# Reading a minibinder interface on a nucleotidyltransferase domain

The target is a polymerase beta nucleotidyltransferase domain-containing protein from Alphaproteobacteria, possibly just one domain of it. Its site spans strands, helices and loops, mixing nonpolar and charged side chains. A 94-residue minibinder faces it mainly with its second and third helices.

Target sequence: MTVWLRAAMAGATANLQTAFLFGSAIDPKAVARDIDIVLVTKEGAGEKGWHAIRDWRDRLAVDFEERFHMPLSAMVVTPSEWAEIDGVVVREREVLI

Starting binder: NKLRLEAKLAGEELTFEVDENDYEGLKEALREIAEAALEAFREGKLKPSEFSAEFAMAAFEVKERFRERNPGADLSELFKIVRKAVEDLEKLQQ

Structure prediction before any mutation:
């Protein structure tokens, strides 16, 4: 699962600063029903970069669910939006890129 | 058109509808959800960790729809409201 997600990030590295897996998927005590990721766009990506990441994310979610039979929930945030939730809303995490 | 902001709180679904161009209305709806969460927590009805993830995802979905209508919008203020709500709930757990 994680190896597949890391490989998939290669298709979006031009527009992403970083990406993390978080939530119940990384909790060994939890039974994950959804896989949660956060995708942080590069500074200055603009509208074109944002649309590209959204389109890519929507396809990723389809491919992920087809492969693993689980929903993928992926939020796309700017660096300034990320700064508000990093360490507060998203704490324990696994780096995807 | 209206944007829907949904949150699950103490076993209830809260739905807010705001105009898609009404950024102040979006912030107010998120503040109302945050206040309801604090009240539910004081009443012993809320697990903060479950709320935090759901609230963040709801805020994110609304942000995407708003940005579709308002290109170039930076919605960090919505996430400040989410952040404050999470911090306030954590203080109450102490």
């Amino acid at each position: 699962m994680t190896v597949w997600l890391r490989a998939a990030m290669a298709g979006a590295t031009a527009n992403l600063q970083t990406a993390f897996l978080f939530g119940s998927a990384i909790d060994p005590k939890a039974v994950a029903r959804d896989i949660d990721i956060v995708l942080v766009t590069k500074e200055g990506a603009g509208e074109k970069g944002w649309h590209a990441i959204r389109d890519w994310r929507d396809r990723l979610a389809v491919d992920f669910e087809e492969r693993f039979h689980m929903p993928l929930s992926a939020m796309v945030v700017t660096p300034s939006e990320w700064a508000e939730i990093d360490g507060v809303v998203v704490r324990e995490r696994e780096v995807l890129i | 058109n209206k944007l829907r902001l949904e949150a699950k709180l103490a076993g209830e679904e809260l739905t807010f509808e705001v105009d898609e161009n009404d950024y102040e209305g979006l912030k107010e709806a998120l503040r109302e959800i945050a206040e309801a969460a604090l009240e539910a927590f004081r009443e012993g009805k809320l697990k903060p960790s479950e709320f935090s993830a759901e609230f963040a995802m709801a805020a994110f979905e609304v942000k995407e729809r708003f940005r579709e209508r308002n290109p170039g919008a930076d919605l960090s203020e919505l996430f400040k409201i989410v952040r404050k709500a999470v911090e306030d709930l954590e203080k109450l757990q102490q």

All structures and outcomes here are model predictions, and experiments might show otherwise. Each trial makes changes to the binder and is compared with the parent, the best design so far.

## 1. R67W, S76T and F79K

The binder's Arg67 forms a salt bridge with target Glu47 and rests on target Trp50. Ser76 touches the target's Ser80 and Glu81, and Phe79 its Glu81, Glu84 and Ile85.

These changes are predicted to hurt binding badly, and the parent stays. The variant has no reliable pose to inspect. Losing a salt bridge and an aromatic contact together may be too costly.

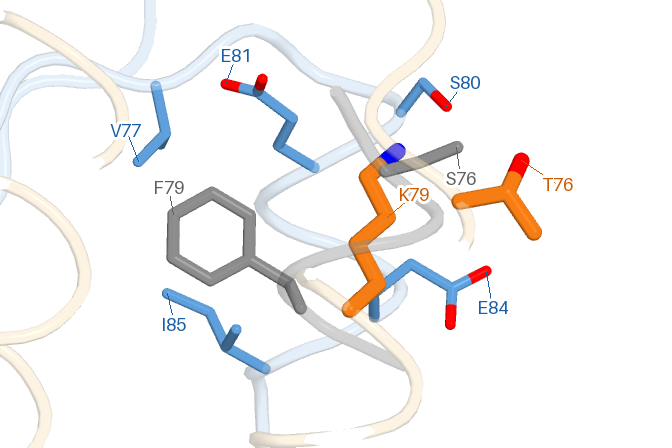
F79K and S76T near target Val77, Ser80, Glu81, Glu84 and Ile85, with old side chains gray, new ones orange and target residues blue. Throughout, dashed lines are the polar contacts of just the one model drawn; only those that persist from model to model count as bonds in the text.

## 2. A56G and L75Y

The binder's Ala56 grazes target Val89, and the backbone of Leu75 hydrogen-bonds to target Glu81.

The computed verdict is beneficial, and both changes carry forward. Gly56 only brushes the target, and Tyr75 makes no lasting contact. However, the binder's Ser52 now reaches target Val89 and its Met57 target Ala74. Removing a methyl group may let helix 2 settle differently, though neither change is tested alone.

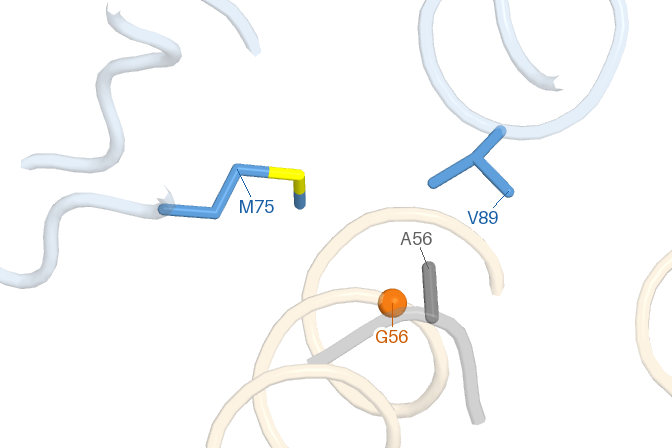
A56G with target Met75 and Val89.

## 3. E68F and V86A

The binder's Glu68 forms a salt bridge with target Arg54, while Val86 lies against target Val88.

This binder is a weaker predicted hit than the parent and is set aside. Phe68 meets target His51 instead, and Ala86 still touches target Val88. The ring probably cannot repay the lost charge pair, and alanine offers less nonpolar surface.

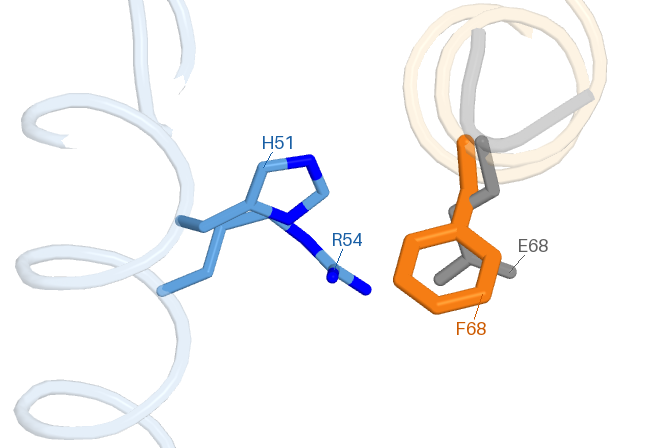
E68F with target His51 and Arg54.

## 4. E50K, K63M and G72K

The binder's Glu50 pairs with target Arg33, and Lys63 with target Glu81. Gly72, in a loop, has no stable contact.

As a result of these changes, predicted affinity increases, and the variant becomes the parent. Lys72 lies against target Glu47, Lys50 grazes target Ser24, and Met63 has no steady partner. The binder's Arg67 takes over the bridge to target Glu81, and its Ser52 hydrogen-bonds to the backbone of target Val89. These gains may outweigh the lost pairs.

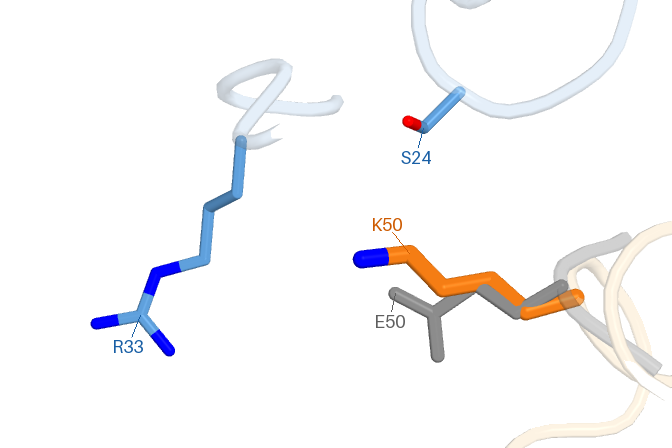
E50K with target Ser24 and Arg33.

## 5. R67F, K72R and K80L

The binder's Arg67 rests on target Trp50 and pairs with target Glu81. Lys72 touches target Glu47, and Lys80 target Glu84.

The changes are predicted to hurt binding severely, so the parent stands. No trustworthy pose emerges. K72R preserves charge, but the other changes remove positive charges beside target glutamates, a plausible source of the loss.

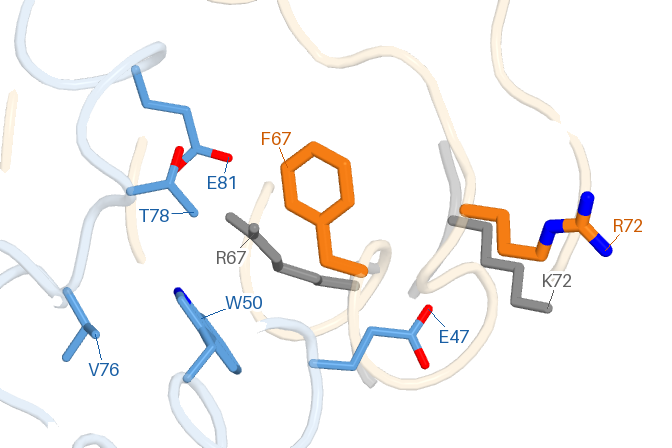
R67F and K72R, laid onto the parent's pose, with target Glu47, Trp50, Val76, Thr78 and Glu81.

## 6. S52T, E64L and P71Q

The binder's Ser52 touches target Val89 and hydrogen-bonds to its backbone. Glu64 pairs with target Arg57, and Pro71 sits against target Glu47.

The modelled verdict is strongly detrimental, and the variant is dropped. Without a dependable pose, the cause is uncertain. Leucine cannot form a salt bridge, threonine may crowd the backbone contact, and glutamine may loosen the loop.

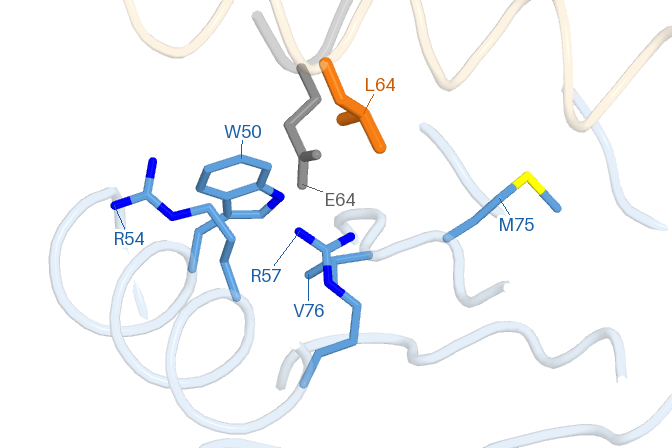
E64L with target Trp50, Arg54, Arg57, Met75 and Val76.

## 7. M57L and Y75V

The binder's Met57 spreads across the target's Phe22, Asp36, Ser73, Ala74 and Met75. In this parent, Tyr75 leans on target Glu81.

This binder is a far weaker predicted hit, and the parent remains. Leu57 no longer reaches target Phe22 or Asp36, and Val75 hardly touches target Glu81. Methionine's long, flexible chain probably fits here better than branched leucine, although Y75V may share the blame.

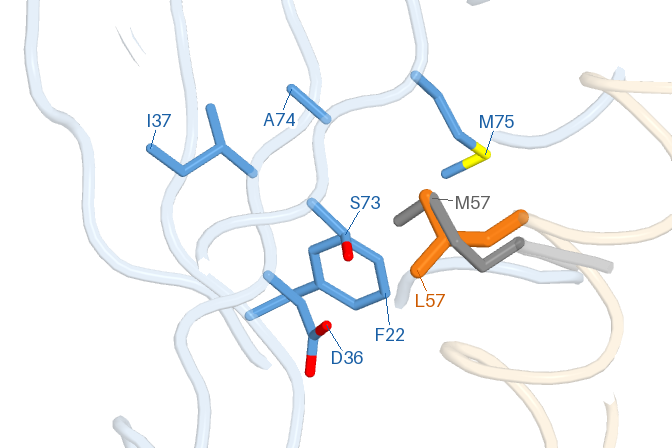
M57L with target Phe22, Asp36, Ile37, Ser73, Ala74 and Met75.

## 8. A53N, F60P and E87D

The binder's Ala53 touches target Phe22, Phe60 covers the target's Met75 and Val76, and Glu87 meets target Val88.

With these changes, predicted affinity falls sharply, and none is kept. Asn53 loses its contact, Pro60 retains only target Met75, and Asp87 stays on target Val88. The binder's Ser52 also leaves target Val89. Proline lacks the backbone NH that a helix needs, so it may distort helix 2.

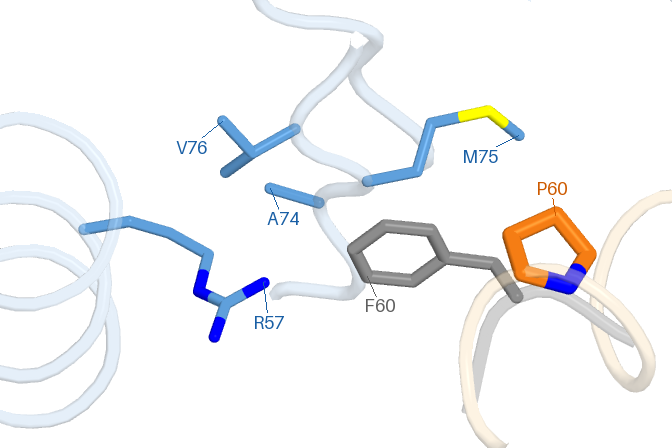
F60P with target Arg57, Ala74, Met75 and Val76.

## 9. F60T, E64D and F79L

The binder's Phe60 lies on the target's Met75 and Val76, Glu64 pairs with target Arg57, and Phe79 contacts the target's Val77, Glu81, Glu84 and Ile85.

The changes are predicted to hurt binding, and the parent is kept. Thr60 just brushes target Met75, Asp64 switches to target Arg54, and Leu79 loses target Val77. All three side chains are smaller, and any could explain the loss.

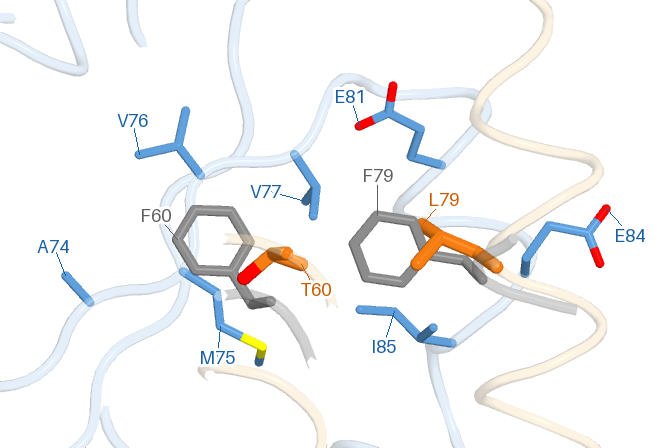
F79L and F60T with target Ala74, Met75, Val76, Val77, Glu81, Glu84 and Ile85.

## 10. S52L, M57E and E64D

The binder's Ser52 bonds to the backbone of target Val89, Met57 fills the patch around target Phe22 and Met75, and Glu64 pairs with target Arg57.

The computed verdict is heavily detrimental, so nothing carries forward. Asp64 keeps its salt bridge, but Leu52 has no hydroxyl for the hydrogen bond. Glu57 gives up most of methionine's packing and sits near target Asp34, where like charges probably repel.

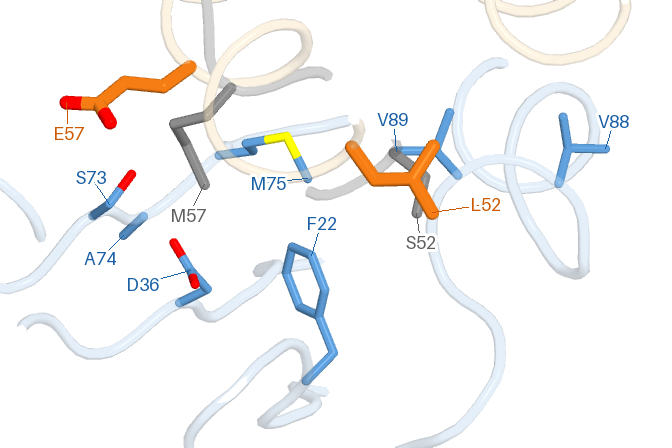
M57E and S52L with target Phe22, Asp36, Ser73, Ala74, Met75, Val88 and Val89.

## 11. S52D, R83I and E90K

The binder's Ser52 holds target Val89. Arg83 pairs with target Glu84 and lies on target Val88, while Glu90 pairs with target Arg91.

This binder is a much weaker predicted hit and is discarded. Asp52 turns to target Arg91, making a salt bridge and a backbone hydrogen bond. Ile83 keeps only its packing, and Lys90 puts positive charge beside target Arg91. The new pair apparently cannot offset those lost.

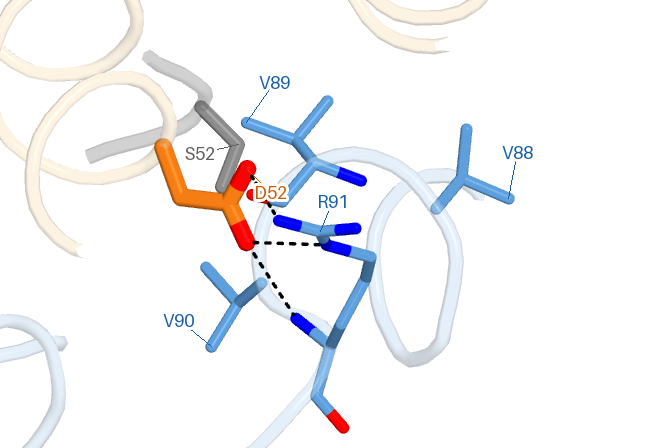
S52D with target Val88, Val89, Val90 and Arg91.

## 12. A53F and R67V

The binder's Ala53 sits against target Phe22, and Arg67 contacts the target's Trp50 and Glu81.

Following these changes, predicted affinity drops steeply, and the parent stays. No convincing pose is found, as with the earlier replacements of Arg67. That recurrence suggests the arginine matters, although phenylalanine may also be too large for position 53.

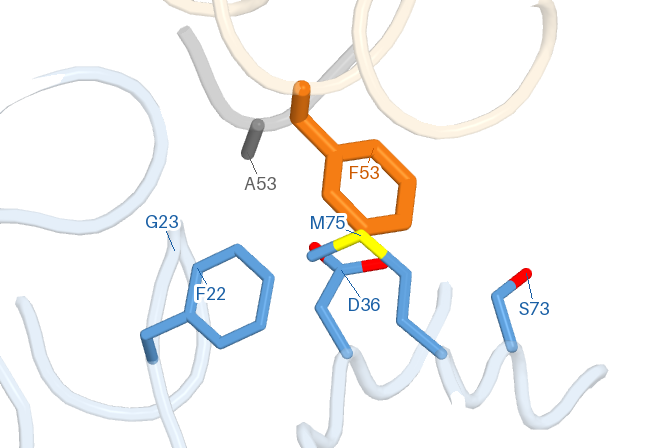
A53F with target Phe22, Gly23, Asp36, Ser73 and Met75.

## 13. F60W, K80Y and R83K

The binder's Phe60 rests on the target's Met75 and Val76, Lys80 touches target Glu84, and Arg83 contacts the target's Glu84 and Val88.

The changes are predicted to hurt binding greatly and are not kept. Trp60 reaches further and hydrogen-bonds to the backbone of target Val76. Lys83 preserves arginine's contacts, while Tyr80 makes no steady ones. The binder's Phe79 loses target Val77 and Ile85, which Trp60 now touches, so the larger ring may displace its neighbour.

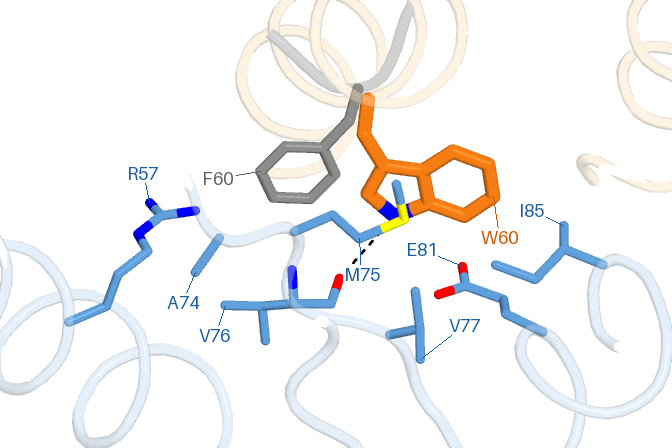
F60W with target Arg57, Ala74, Met75, Val76, Val77, Glu81 and Ile85.

## 14. F60T, S76T and R83K

The binder's Phe60 covers the target's Met75 and Val76, Ser76 hydrogen-bonds to target Ser80, and Arg83 pairs with target Glu84.

The modelled verdict is essentially inconsequential, so the parent remains. Thr60 touches target Met75, Lys83 keeps the salt bridge, and Thr76 keeps the hydrogen bond while adding packing on the target's Ser80 and Glu84. Each change appeared in an earlier losing variant, which suggests that its companions there did the damage.

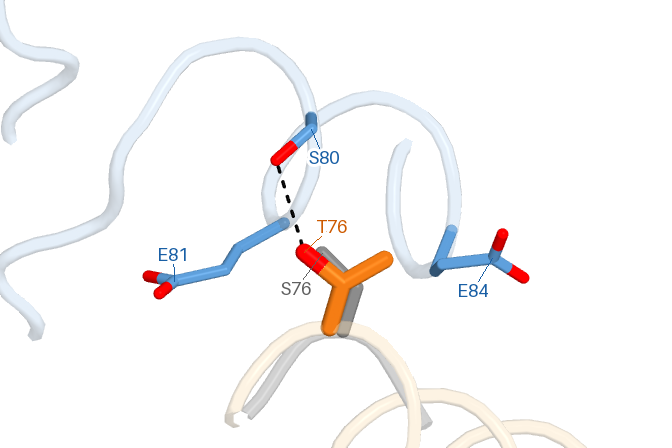
S76T with target Ser80, Glu81 and Glu84.

## 15. K72V, S76A and R83E

The binder's Lys72 touches target Glu47, Ser76 bonds to target Ser80, and Arg83 pairs with target Glu84.

This binder is a far weaker predicted hit and goes no further. Val72 bonds to target Glu47 through its backbone, and Ala76 keeps packing but loses the hydrogen bond. Glu83 turns attraction to target Glu84 into repulsion, probably the larger cost.

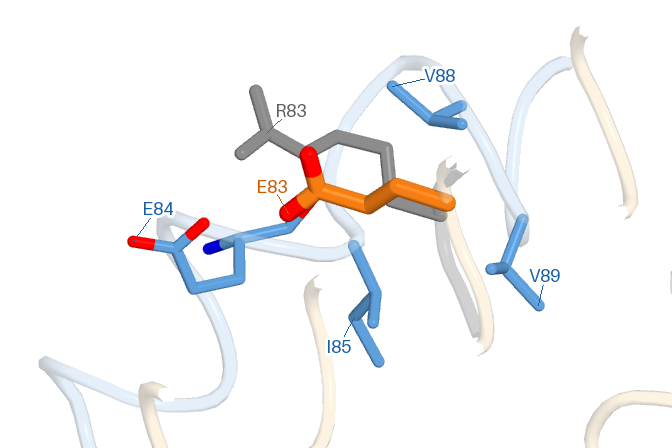
R83E with target Glu84, Ile85, Val88 and Val89.

## 16. V18I, F60S and S76T

The binder's Val18, on a strand, has no stable target contact. Phe60 lies on the target's Met75 and Val76, and Ser76 bonds to target Ser80.

As a result of these changes, predicted affinity rises, giving a new parent. Ile18 stays off the interface, Ser60 only grazes target Met75, and Thr76 again adds packing to its hydrogen bond. The binder's Glu64 gains target Trp50, and its Arg67 pairs with target Glu47. Trial 14 showed similar gains without improving, so contacts do not fully explain this result.

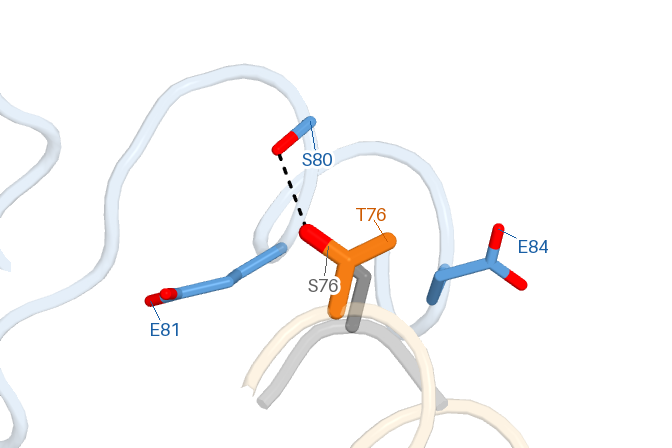
S76T with target Ser80, Glu81 and Glu84.

## 17. E64M, E87D and E90R

The binder's Glu64 rests on target Trp50 and pairs with target Arg57. Glu87 brushes target Val88, and Glu90 pairs with target Arg91.

The changes are predicted to hurt binding, and the parent holds. Met64 packs against the target's Trp50, Arg57 and Val76, while Asp87 changes little. Arg90 bonds to the backbone of target Val88 but crowds the like-charged target Arg91. Losing both salt bridges likely outweighs these gains.

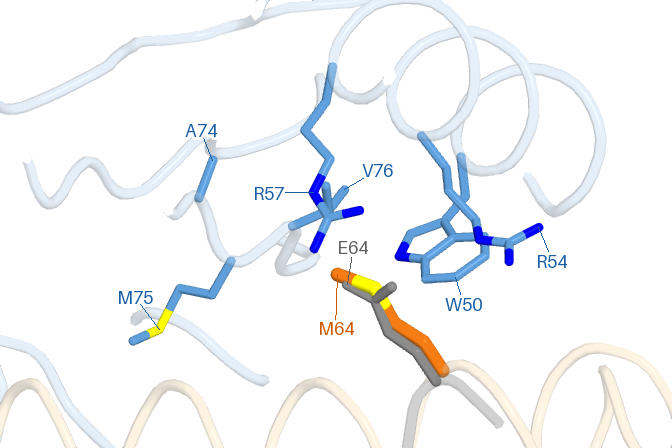
E64M with target Trp50, Arg54, Arg57, Ala74, Met75 and Val76.

## 18. T15V, K47P and F55L

The binder's Thr15 is on a strand, Lys47 in a loop and Phe55 in helix 2. None steadily touches the target.

The computed verdict is beneficial, and all three carry forward. The new residues make no lasting target contact either, but the binder's Lys50 now packs against the target's Ser24 and Ala32, and its Ala53 against target Asp36. The effect seems indirect, perhaps through a stiffer loop or a repositioned helix.

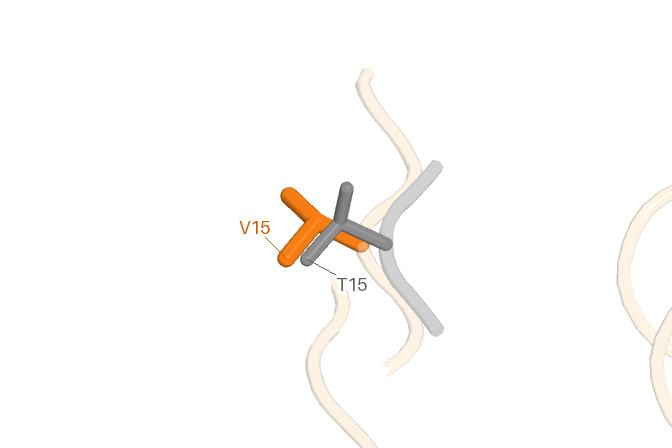
T15V, with no target residue close enough to be drawn.

## 19. F79N, K80N and V86D

The binder's Phe79 contacts the target's Val77, Glu81 and Ile85. Lys80 touches target Glu84, and Val86 the target's Val88 and Val89.

This binder is a much weaker predicted hit, and the parent is retained. No credible pose results. Polar and charged side chains probably cannot replace the nonpolar face of helix 3.

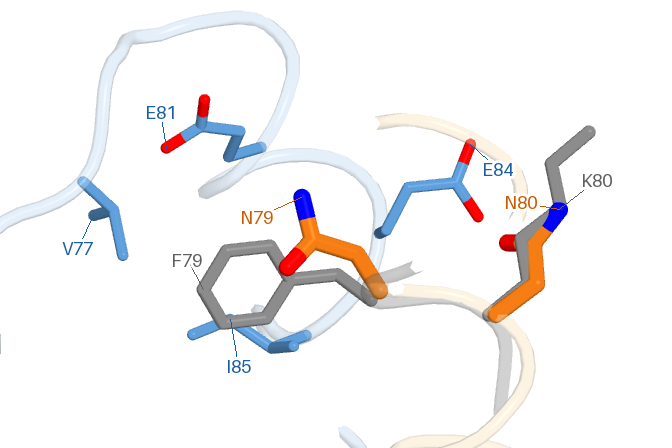
F79N and K80N, laid onto the parent's pose, with target Val77, Glu81, Glu84 and Ile85.

## What this target wants from a binder

The best design comes from trial 18 and accumulates the changes of trials 2, 4, 16 and 18. It is predicted to bind far better than the start, with a confidently modelled interface.

Final binder: NKLRLEAKLAGEELVFEIDENDYEGLKEALREIAEAALEAFREGKLPPSKFSAELGMAASEVMERFRERNPKADYTELFKIVRKAVEDLEKLQQ

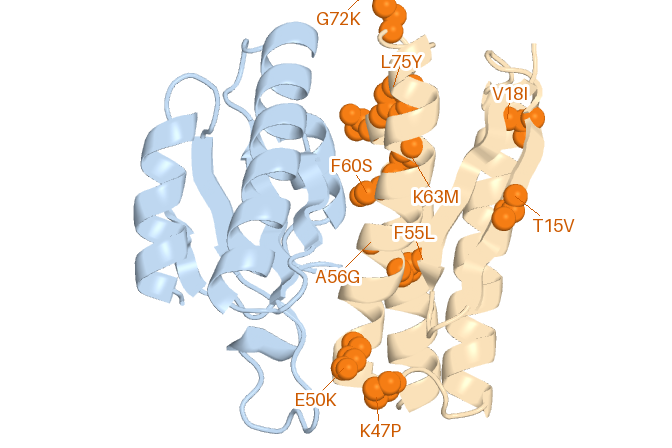
The whole final complex, with the target pale blue, the binder pale orange and side chains that differ from the start as orange spheres.

Because changes always came in groups, each preference below is an inference. For packing, the predictions favor flexible Met57 on the patch around target Phe22 and Met75, with small Ala53 beside it. On helix 3, they favor aromatic Phe79 against target Val77 and Ile85, and nonpolar Val86 against target Val88 and Val89. Small hydroxyl side chains suit binder position 52, facing the backbone of target Val89, where serine is retained, and position 76, facing target Ser80, where serine or threonine serves. Binder position 60 does not need a ring.

The predictions also favor matched charges. The binder's Arg67 pairs with target Glu47 and Glu81, its Lys50 with target Asp34, and its Arg83 with target Glu84, where lysine is tolerated. Its Glu64, Glu68 and Glu90 meet the target's Arg57, Arg54 and Arg91, respectively.

They disfavor replacing Arg67 with a hydrophobic residue, reversing the charge at binder position 83 or 90, putting polar groups in place of Met57, Phe79 or Val86, and placing proline or tryptophan at binder position 60.